# Reading a minibinder's interface with a C-type lectin domain

The target is a C-type lectin domain-containing protein from Bacillaceae: MGIIPFCPRQLQPCEGEQCTERRAEIAVNNFDPVSGLAYLYTPQNISFENASTLCSNQGAFLASINELNQLAHMFTYTDGTGNVQRCPTLFWSTDLSGDPVIVRVMPCSGGNIEVITNFEDCLAHALCVFQ

The starting design is a 78-residue minibinder: GPHYNFQFELAPADPEKAKEYLRSLIEKYGDEVKEAVEAFIEFIERREKKGKPELIGILSLKDENGNLLDSKDVKEEN

The predicted pose of the binder on its target:
Amino acid sequence: MGIIPFCPRQLQPCEGEQCTERRAEIAVNNFDPVSGLAYLYTPQNISFENASTLCSNQGAFLASINELNQLAHMFTYTDGTGNVQRCPTLFWSTDLSGDPVIVRVMPCSGGNIEVITNFEDCLAHALCVFQ
Amino acid sequence: GPHYNFQFELAPADPEKAKEYLRSLIEKYGDEVKEAVEAFIEFIERREKKGKPELIGILSLKDENGNLLDSKDVKEEN
Repeated sequence: MGIIPFCPRQLQPCEGEQCTERRAEIAVNNFDPVSGLAYLYTPQNISFENASTLCSNQGAFLASINELNQLAHMFTYTDGTGNVQRCPTLFWSTDLSGDPVIVRVMPCSGGNIEVITNFEDCLAHALCVFQ
Repeated sequence: GPHYNFQFELAPADPEKAKEYLRSLIEKYGDEVKEAVEAFIEFIERREKKGKPELIGILSLKDENGNLLDSKDVKEEN
């Protein structure tokens, strides 16, 4: 039995109605004072190659898994009843060997991130970090 | 969410001019920006410690709706 190509699902069951707006708010900002990281976020599904090129063209780097963990908190919002809602979002990153991985920030299951290594021909968002 | 957002445009910049401007935002906008400004100054200082050039040539402060509230050109002088 061979490996079946697949991509992680973009839309997650816990996605709130304001998540598209929240991602747009994150994208017009460039500095996260909680993590102390300066970033550039493009809320657009692109290939790993294009994500990497986008970051290097800006003098930045595709966010590492650890940097995505530090920035994951941004992908939430407080709803009208005071409850914190998650905006699960797929991002490109690399493992320690430099190979592509996909990271879901704010997965519905809890925690900050979920690292996904078994995928083929996928698109995800780019988050660049200025080191 | 944050009351104020920071945005920047990449260009070679004077880190002392950038920090001076950032401190001035605390005087103008008060405690609401203080923690964020201090974190940003720490970011600039960490890059200086690593010997990296400052890359943030224009700094902007925006409100929660994206309207421009304040801006400063902190590019290096010739």

The site centers on the target's Asn29, Asn30, Phe31 and Ala38, all in strands, flanked by loop residues Val28, Pro33, Phe130 and Gln131. The binder meets it mainly with its first strand and second helix.

Every structure and every effect on binding here comes from computation, not measurement. Each step changes the baseline, the best design so far.

## 1. Ala36→Lys

Is Ala36→Lys expected to strengthen or weaken binding? It is expected to weaken it. The binder's Ala36 rests against the target's Pro33, and with lysine the complex has no reliable predicted arrangement. A long, charged side chain probably fits poorly at this close, nonpolar contact.

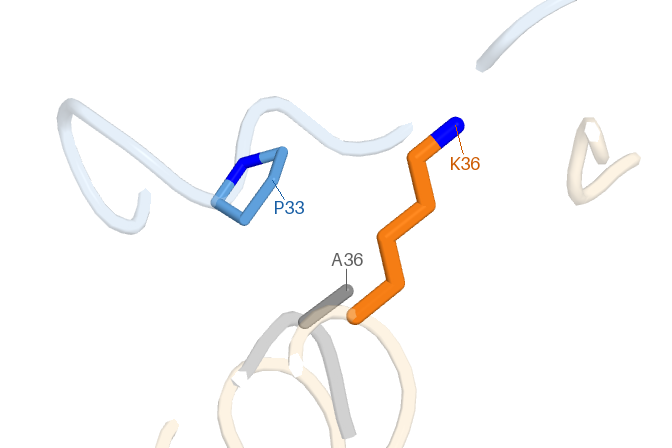
Ala36→Lys beside Pro33, with the old side chain gray, the new one orange and target residues blue. Only one of the repeated predictions is pictured each time, with dashes for its possible hydrogen bonds; the text goes by what most predictions agree on, which may be fewer bonds.

## 2. Leu10→Ser

How does Leu10→Ser fare against the baseline? About equally, by prediction. The binder's Leu10 leans on the target's Phe130, while serine makes no lasting contact. That hydrophobic touch apparently contributes little.

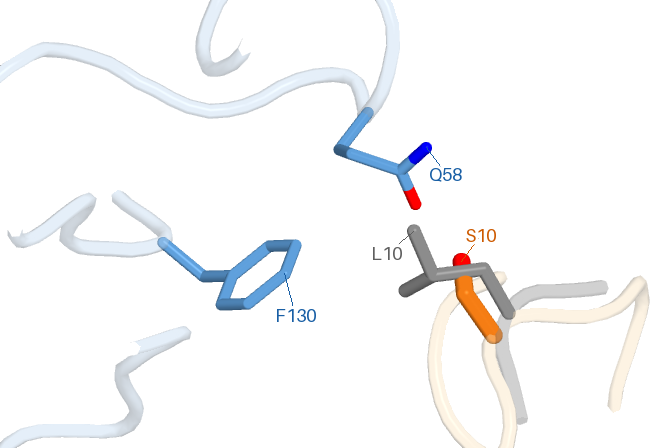
Leu10→Ser with the target's Gln58 and Phe130.

## 3. Leu10→Val + Phe40→Trp

Should Leu10→Val + Phe40→Trp raise affinity? No, a decrease is predicted. The original residues touch the target's Phe130 and Phe31 respectively, and the variant cannot be placed with confidence. Since position 10 tolerates serine, crowding by tryptophan is the likelier cause, though neither change is tested alone.

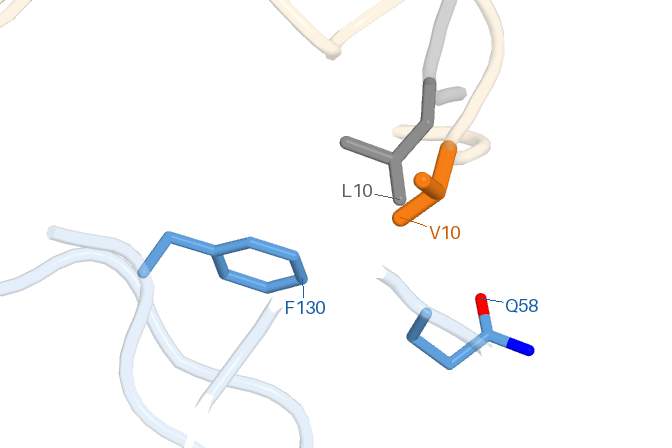
Leu10→Val with the target's Gln58 and Phe130.

## 4. Ile56→Pro

Will Ile56→Pro help or hinder binding? It is predicted to help greatly, and becomes the baseline. Neither residue, in the binder's second strand, steadily touches the target, and the binder's Lys52 even loses its packing against the target's Gln131. The contacts do not explain the gain, although proline's restricted backbone might favor a useful local shape.

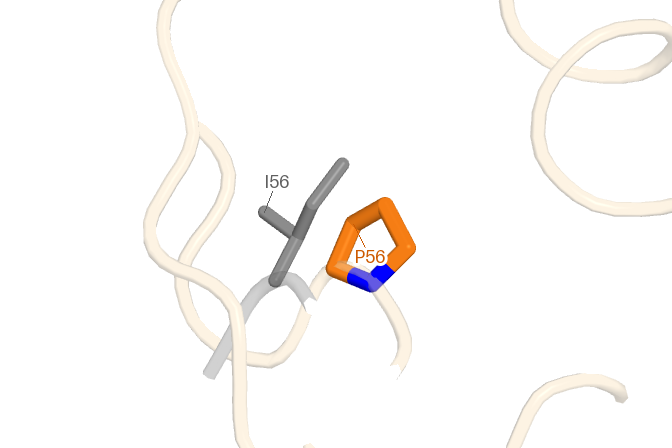
Ile56→Pro, with no target residue close enough to draw.

## 5. Pro53→Glu

How does Pro53→Glu compare with this new baseline? It fares better in the prediction and is carried forward. This binder loop position has no stable target contact before or after, so the benefit is presumably indirect.

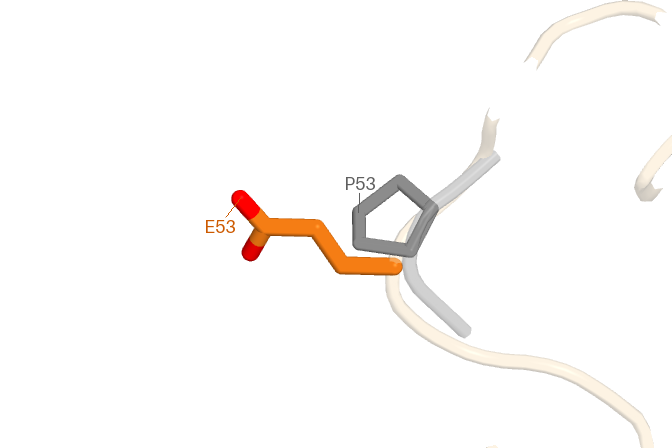
Pro53→Glu, with no target residue near enough to show.

## 6. Gln7→Ala

Does Gln7→Ala improve affinity? No, a large drop is expected. In the baseline, Gln7 on the binder's first strand hydrogen-bonds to the backbone of the target's Val28. Alanine has no side-chain amide to offer, and the binding mode becomes uncertain, suggesting that glutamine helps position the strand.

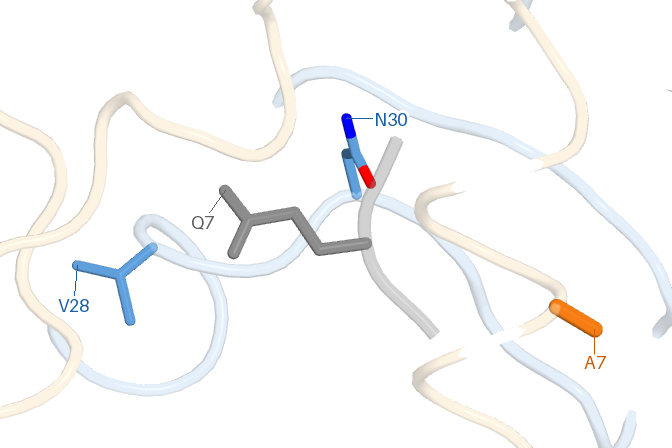
Gln7→Ala laid onto the earlier design's pose, with the target's Val28 and Asn30.

## 7. Phe6→Ser

Is Phe6→Ser likely to tighten or loosen binding? The prediction is much looser binding. The binder's Phe6 lies against the target's Phe31, whereas serine only grazes Asn30 and Phe31. A small polar group probably cannot replace the broad contact between two aromatic rings.

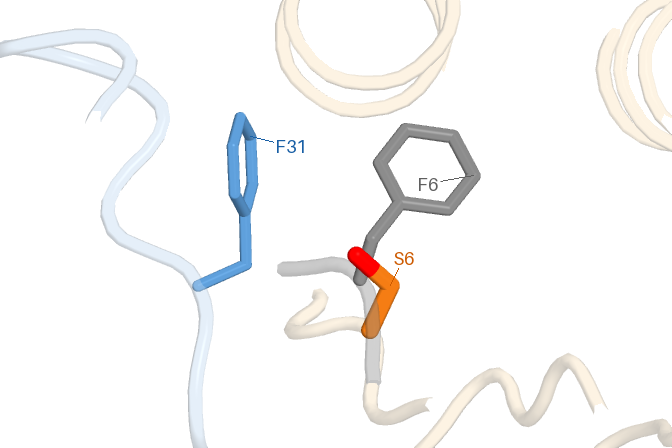
Phe6→Ser beside the target's Phe31.

## 8. Arg47→Glu

Where does Arg47→Glu stand against the baseline? Far behind, as modelled. Arg47, in the binder's second helix, hydrogen-bonds to the backbone of the target's Gln131; with glutamate, no dependable pose emerges. Gln131 ends the modelled chain, so its terminal carboxylate may welcome a positive donor and repel an acid.

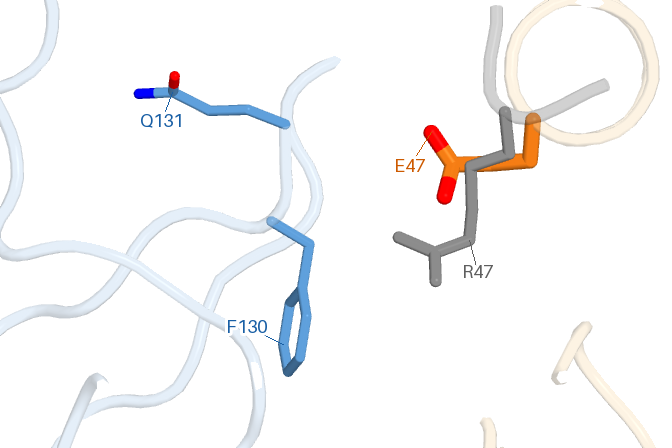
Arg47→Glu with the target's Phe130 and Gln131.

## 9. Phe8→Ile + Lys52→Arg

Should Phe8→Ile + Lys52→Arg increase affinity? No, it is predicted to fall. Isoleucine keeps Phe8's backbone hydrogen bond to the target's Asn30 but loses its packing on Asn30, Phe31 and Ala38. Arg52 hydrogen-bonds to the backbone of the target's Gln131, which lysine only brushed, and the binder's Arg47 gains packing there. The lost ring may outweigh these gains, but the two changes cannot be separated.

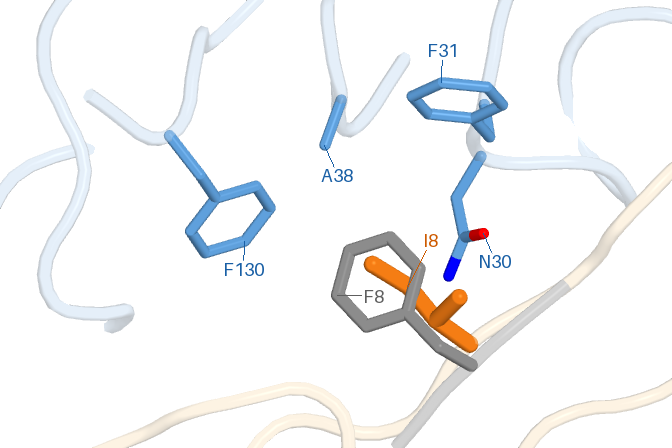
Phe8→Ile with the target's Asn30, Phe31, Ala38 and Phe130.

## 10. Pro2→Lys + Glu76→Lys

Is Pro2→Lys + Glu76→Lys expected to enhance or reduce affinity? It is expected to enhance it, and the pair joins the baseline. Neither loop position holds a target contact, before or after, yet the binder's first strand settles differently. Phe6 pairs backbone to backbone with the target's Phe31, and Gln7 packs against its Val28. Phe8 trades its backbone bond to the target's Asn30 for pairing with Asn29.

Such pairing, like that within a β-sheet, plausibly explains the gain, though neither lysine can be credited alone.

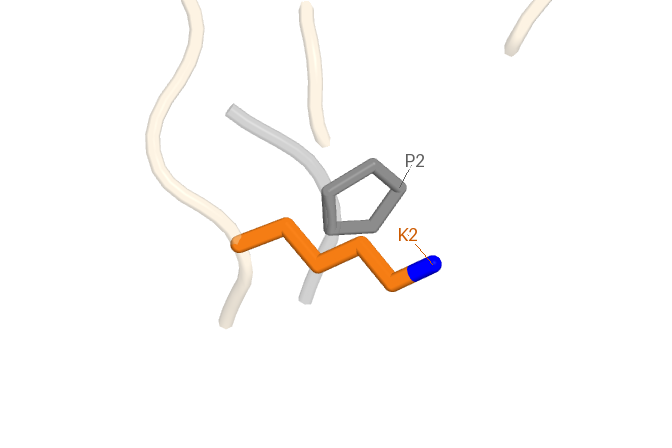
Pro2→Lys, with no target residue within drawing range.

## 11. Lys52→Leu

How does Lys52→Leu measure up? It is predicted to fare worse. Both residues merely skim the target's Gln131, but the binder's first strand shifts. Phe8 bonds to the target's Asn30 instead of Asn29, and Gln7 swaps packing on Val28 for a hydrogen bond to its backbone. Losing the Asn29 pairing may matter more than the local contact.

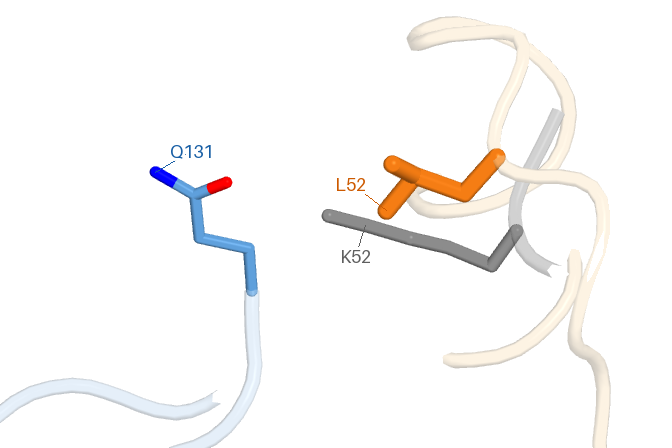
Lys52→Leu beside the target's Gln131.

## 12. Phe6→Met

Can Phe6→Met raise affinity? No, a steep decline is expected. Methionine hardly reaches the target's Asn30 and Phe31, giving up both packing and backbone pairing with Phe31. The binder's Phe8 also loses its bonds to the target's Asn29, although Asn5 and Gln7 now lean on that residue. Hydrophobicity alone seems insufficient at position 6.

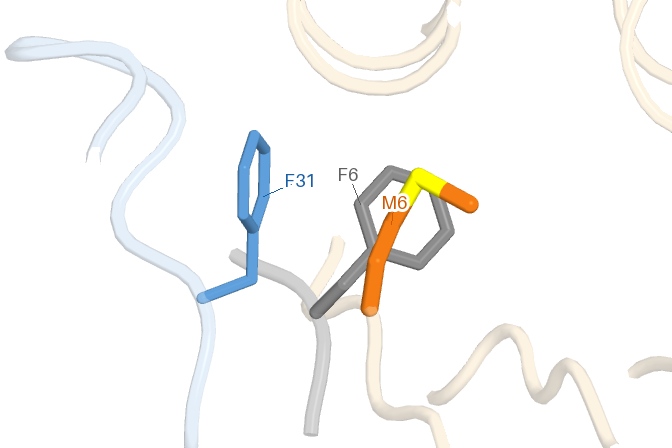
Phe6→Met beside the target's Phe31.

## 13. Glu42→Lys

Does Glu42→Lys favor or disfavor binding? It strongly disfavors it in the prediction. Neither side chain on the binder's second helix steadily contacts the target. However, the binder's Gln7 loses its packing on the target's Val28, and Phe8's backbone bonding moves from Asn29 to Asn30. The contacts do not reveal how the charge reversal causes this.

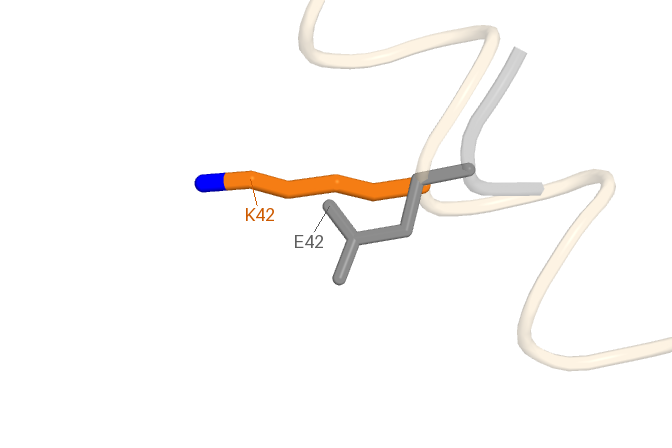
Glu42→Lys, with no target residue close enough to draw.

## 14. Gln7→Phe

How does Gln7→Phe fare beside the baseline? Far worse, by prediction. The binder's Gln7 packs against the target's Val28, while phenylalanine finds no lasting partner and the binder adopts a different pose. Given the alanine result, this position seems to need glutamine's combination of reach and polarity.

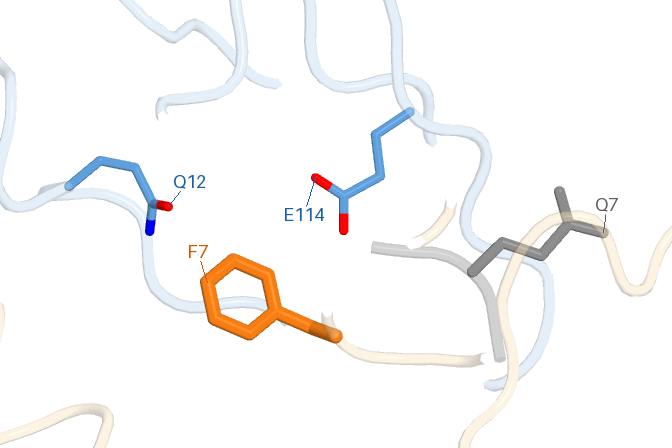
Gln7→Phe with the old binder laid onto the new pose, showing the target's Gln12 and Glu114.

## 15. Glu42→Lys + Leu59→Ile

Is Glu42→Lys + Leu59→Ile expected to increase affinity? No, a decrease is expected. Neither position maintains a target contact, and the binder's first strand shifts just as it does with Lys42 alone. The setback is milder, so Ile59 in the second strand may partly compensate, by a route the contacts leave unexplained.

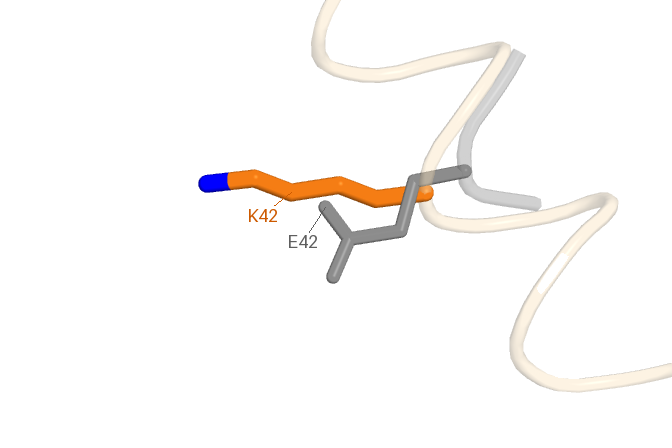
Glu42→Lys, with no target residue near enough to show.

## 16. Phe6→Tyr

Will Phe6→Tyr strengthen or weaken binding? It is predicted to weaken it. Tyrosine still packs against the target's Phe31 and also reaches Pro33, but the binder's backbone pairing with Phe31 and Asn29 is lost. Keeping a ring appears to cost less than serine or methionine does, while the added hydroxyl may nudge the strand out of place.

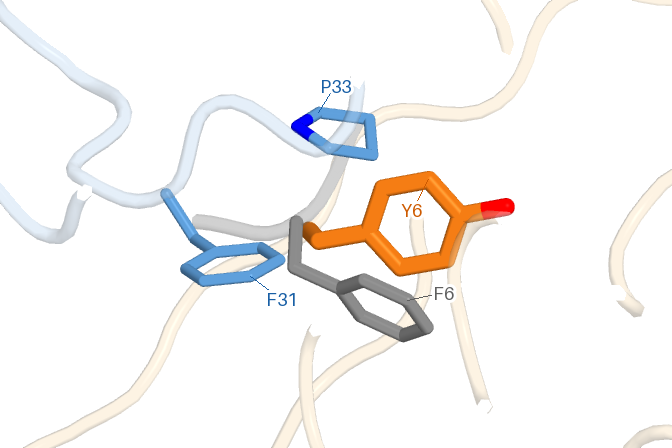
Phe6→Tyr with the target's Phe31 and Pro33.

## 17. Phe43→Leu

How does Phe43→Leu compare with the baseline? It is modelled as much worse. From the binder's second helix, Phe43 covers the target's Phe31 and Ala38, and with leucine the placement becomes unreliable. The smaller side chain probably leaves this hydrophobic patch underfilled.

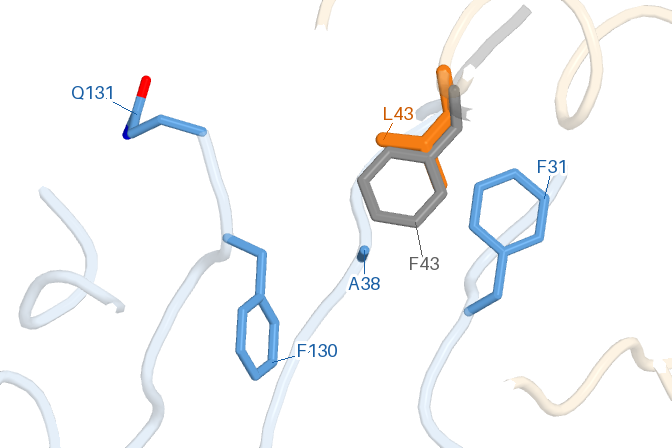
Phe43→Leu with the target's Phe31, Ala38, Phe130 and Gln131.

## 18. Phe8→Trp

Should Phe8→Trp improve affinity? No, a large loss is predicted. The binder's Phe8 pairs with the target's Asn29 and nestles among Asn29, Asn30, Phe31, Ala38 and Phe130. Tryptophan hydrogen-bonds to Asn30 and keeps some packing, but loses Asn29 and Phe31. The binder's Phe6 also leaves the target's Phe31, and Gln7 leaves Val28. The larger ring seems to displace the strand at a cost the new bonds cannot repay.

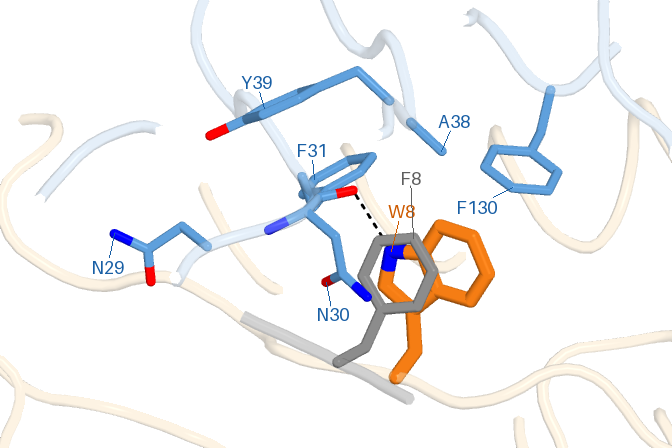
Phe8→Trp with the target's Asn29, Asn30, Phe31, Ala38, Tyr39 and Phe130.

## What this target wants

The best design comes from step 10 and carries Pro2→Lys + Pro53→Glu + Ile56→Pro + Glu76→Lys: GKHYNFQFELAPADPEKAKEYLRSLIEKYGDEVKEAVEAFIEFIERREKKGKEELPGILSLKDENGNLLDSKDVKKEN

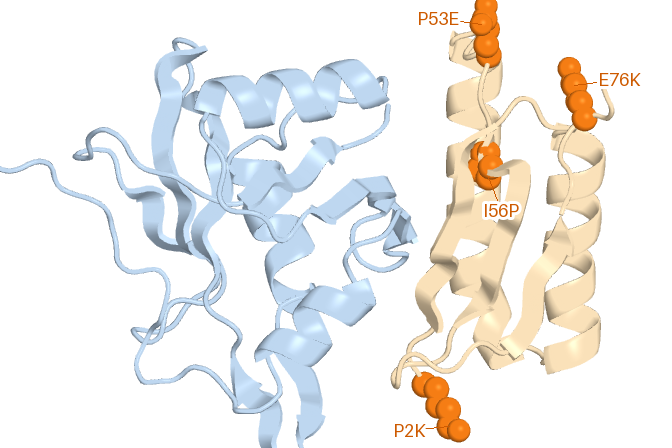
The final complex, with the target pale blue, the binder pale orange and side chains that differ from the start as orange spheres.

This design is predicted to bind far better than the start, with a confidently modelled interface, although none of its changed residues steadily touches the target.

The predictions favor a binder strand that pairs with the target's Asn29 and Phe31, carrying phenylalanine at positions 6 and 8 and glutamine between them. On the binder's second helix, they favor Phe43 and probably Phe40 against the target's Phe31, with small Ala36 and the untested Ala39 beside its Pro33. At the rim, the binder's Arg46, Lys50 and Gly66 hydrogen-bond to the target's Gly36, Gln131 and Glu25 respectively, though none is varied here. Position 10 tolerates serine.

The predictions disfavor shrinking or enlarging the central rings, replacing Gln7 with a nonpolar residue, and putting lysine at 36 or 42, glutamate at 47 or leucine at 52. They favor keeping Lys2, Glu53, Pro56 and Lys76 around an interface whose aromatic packing and strand pairing stay intact.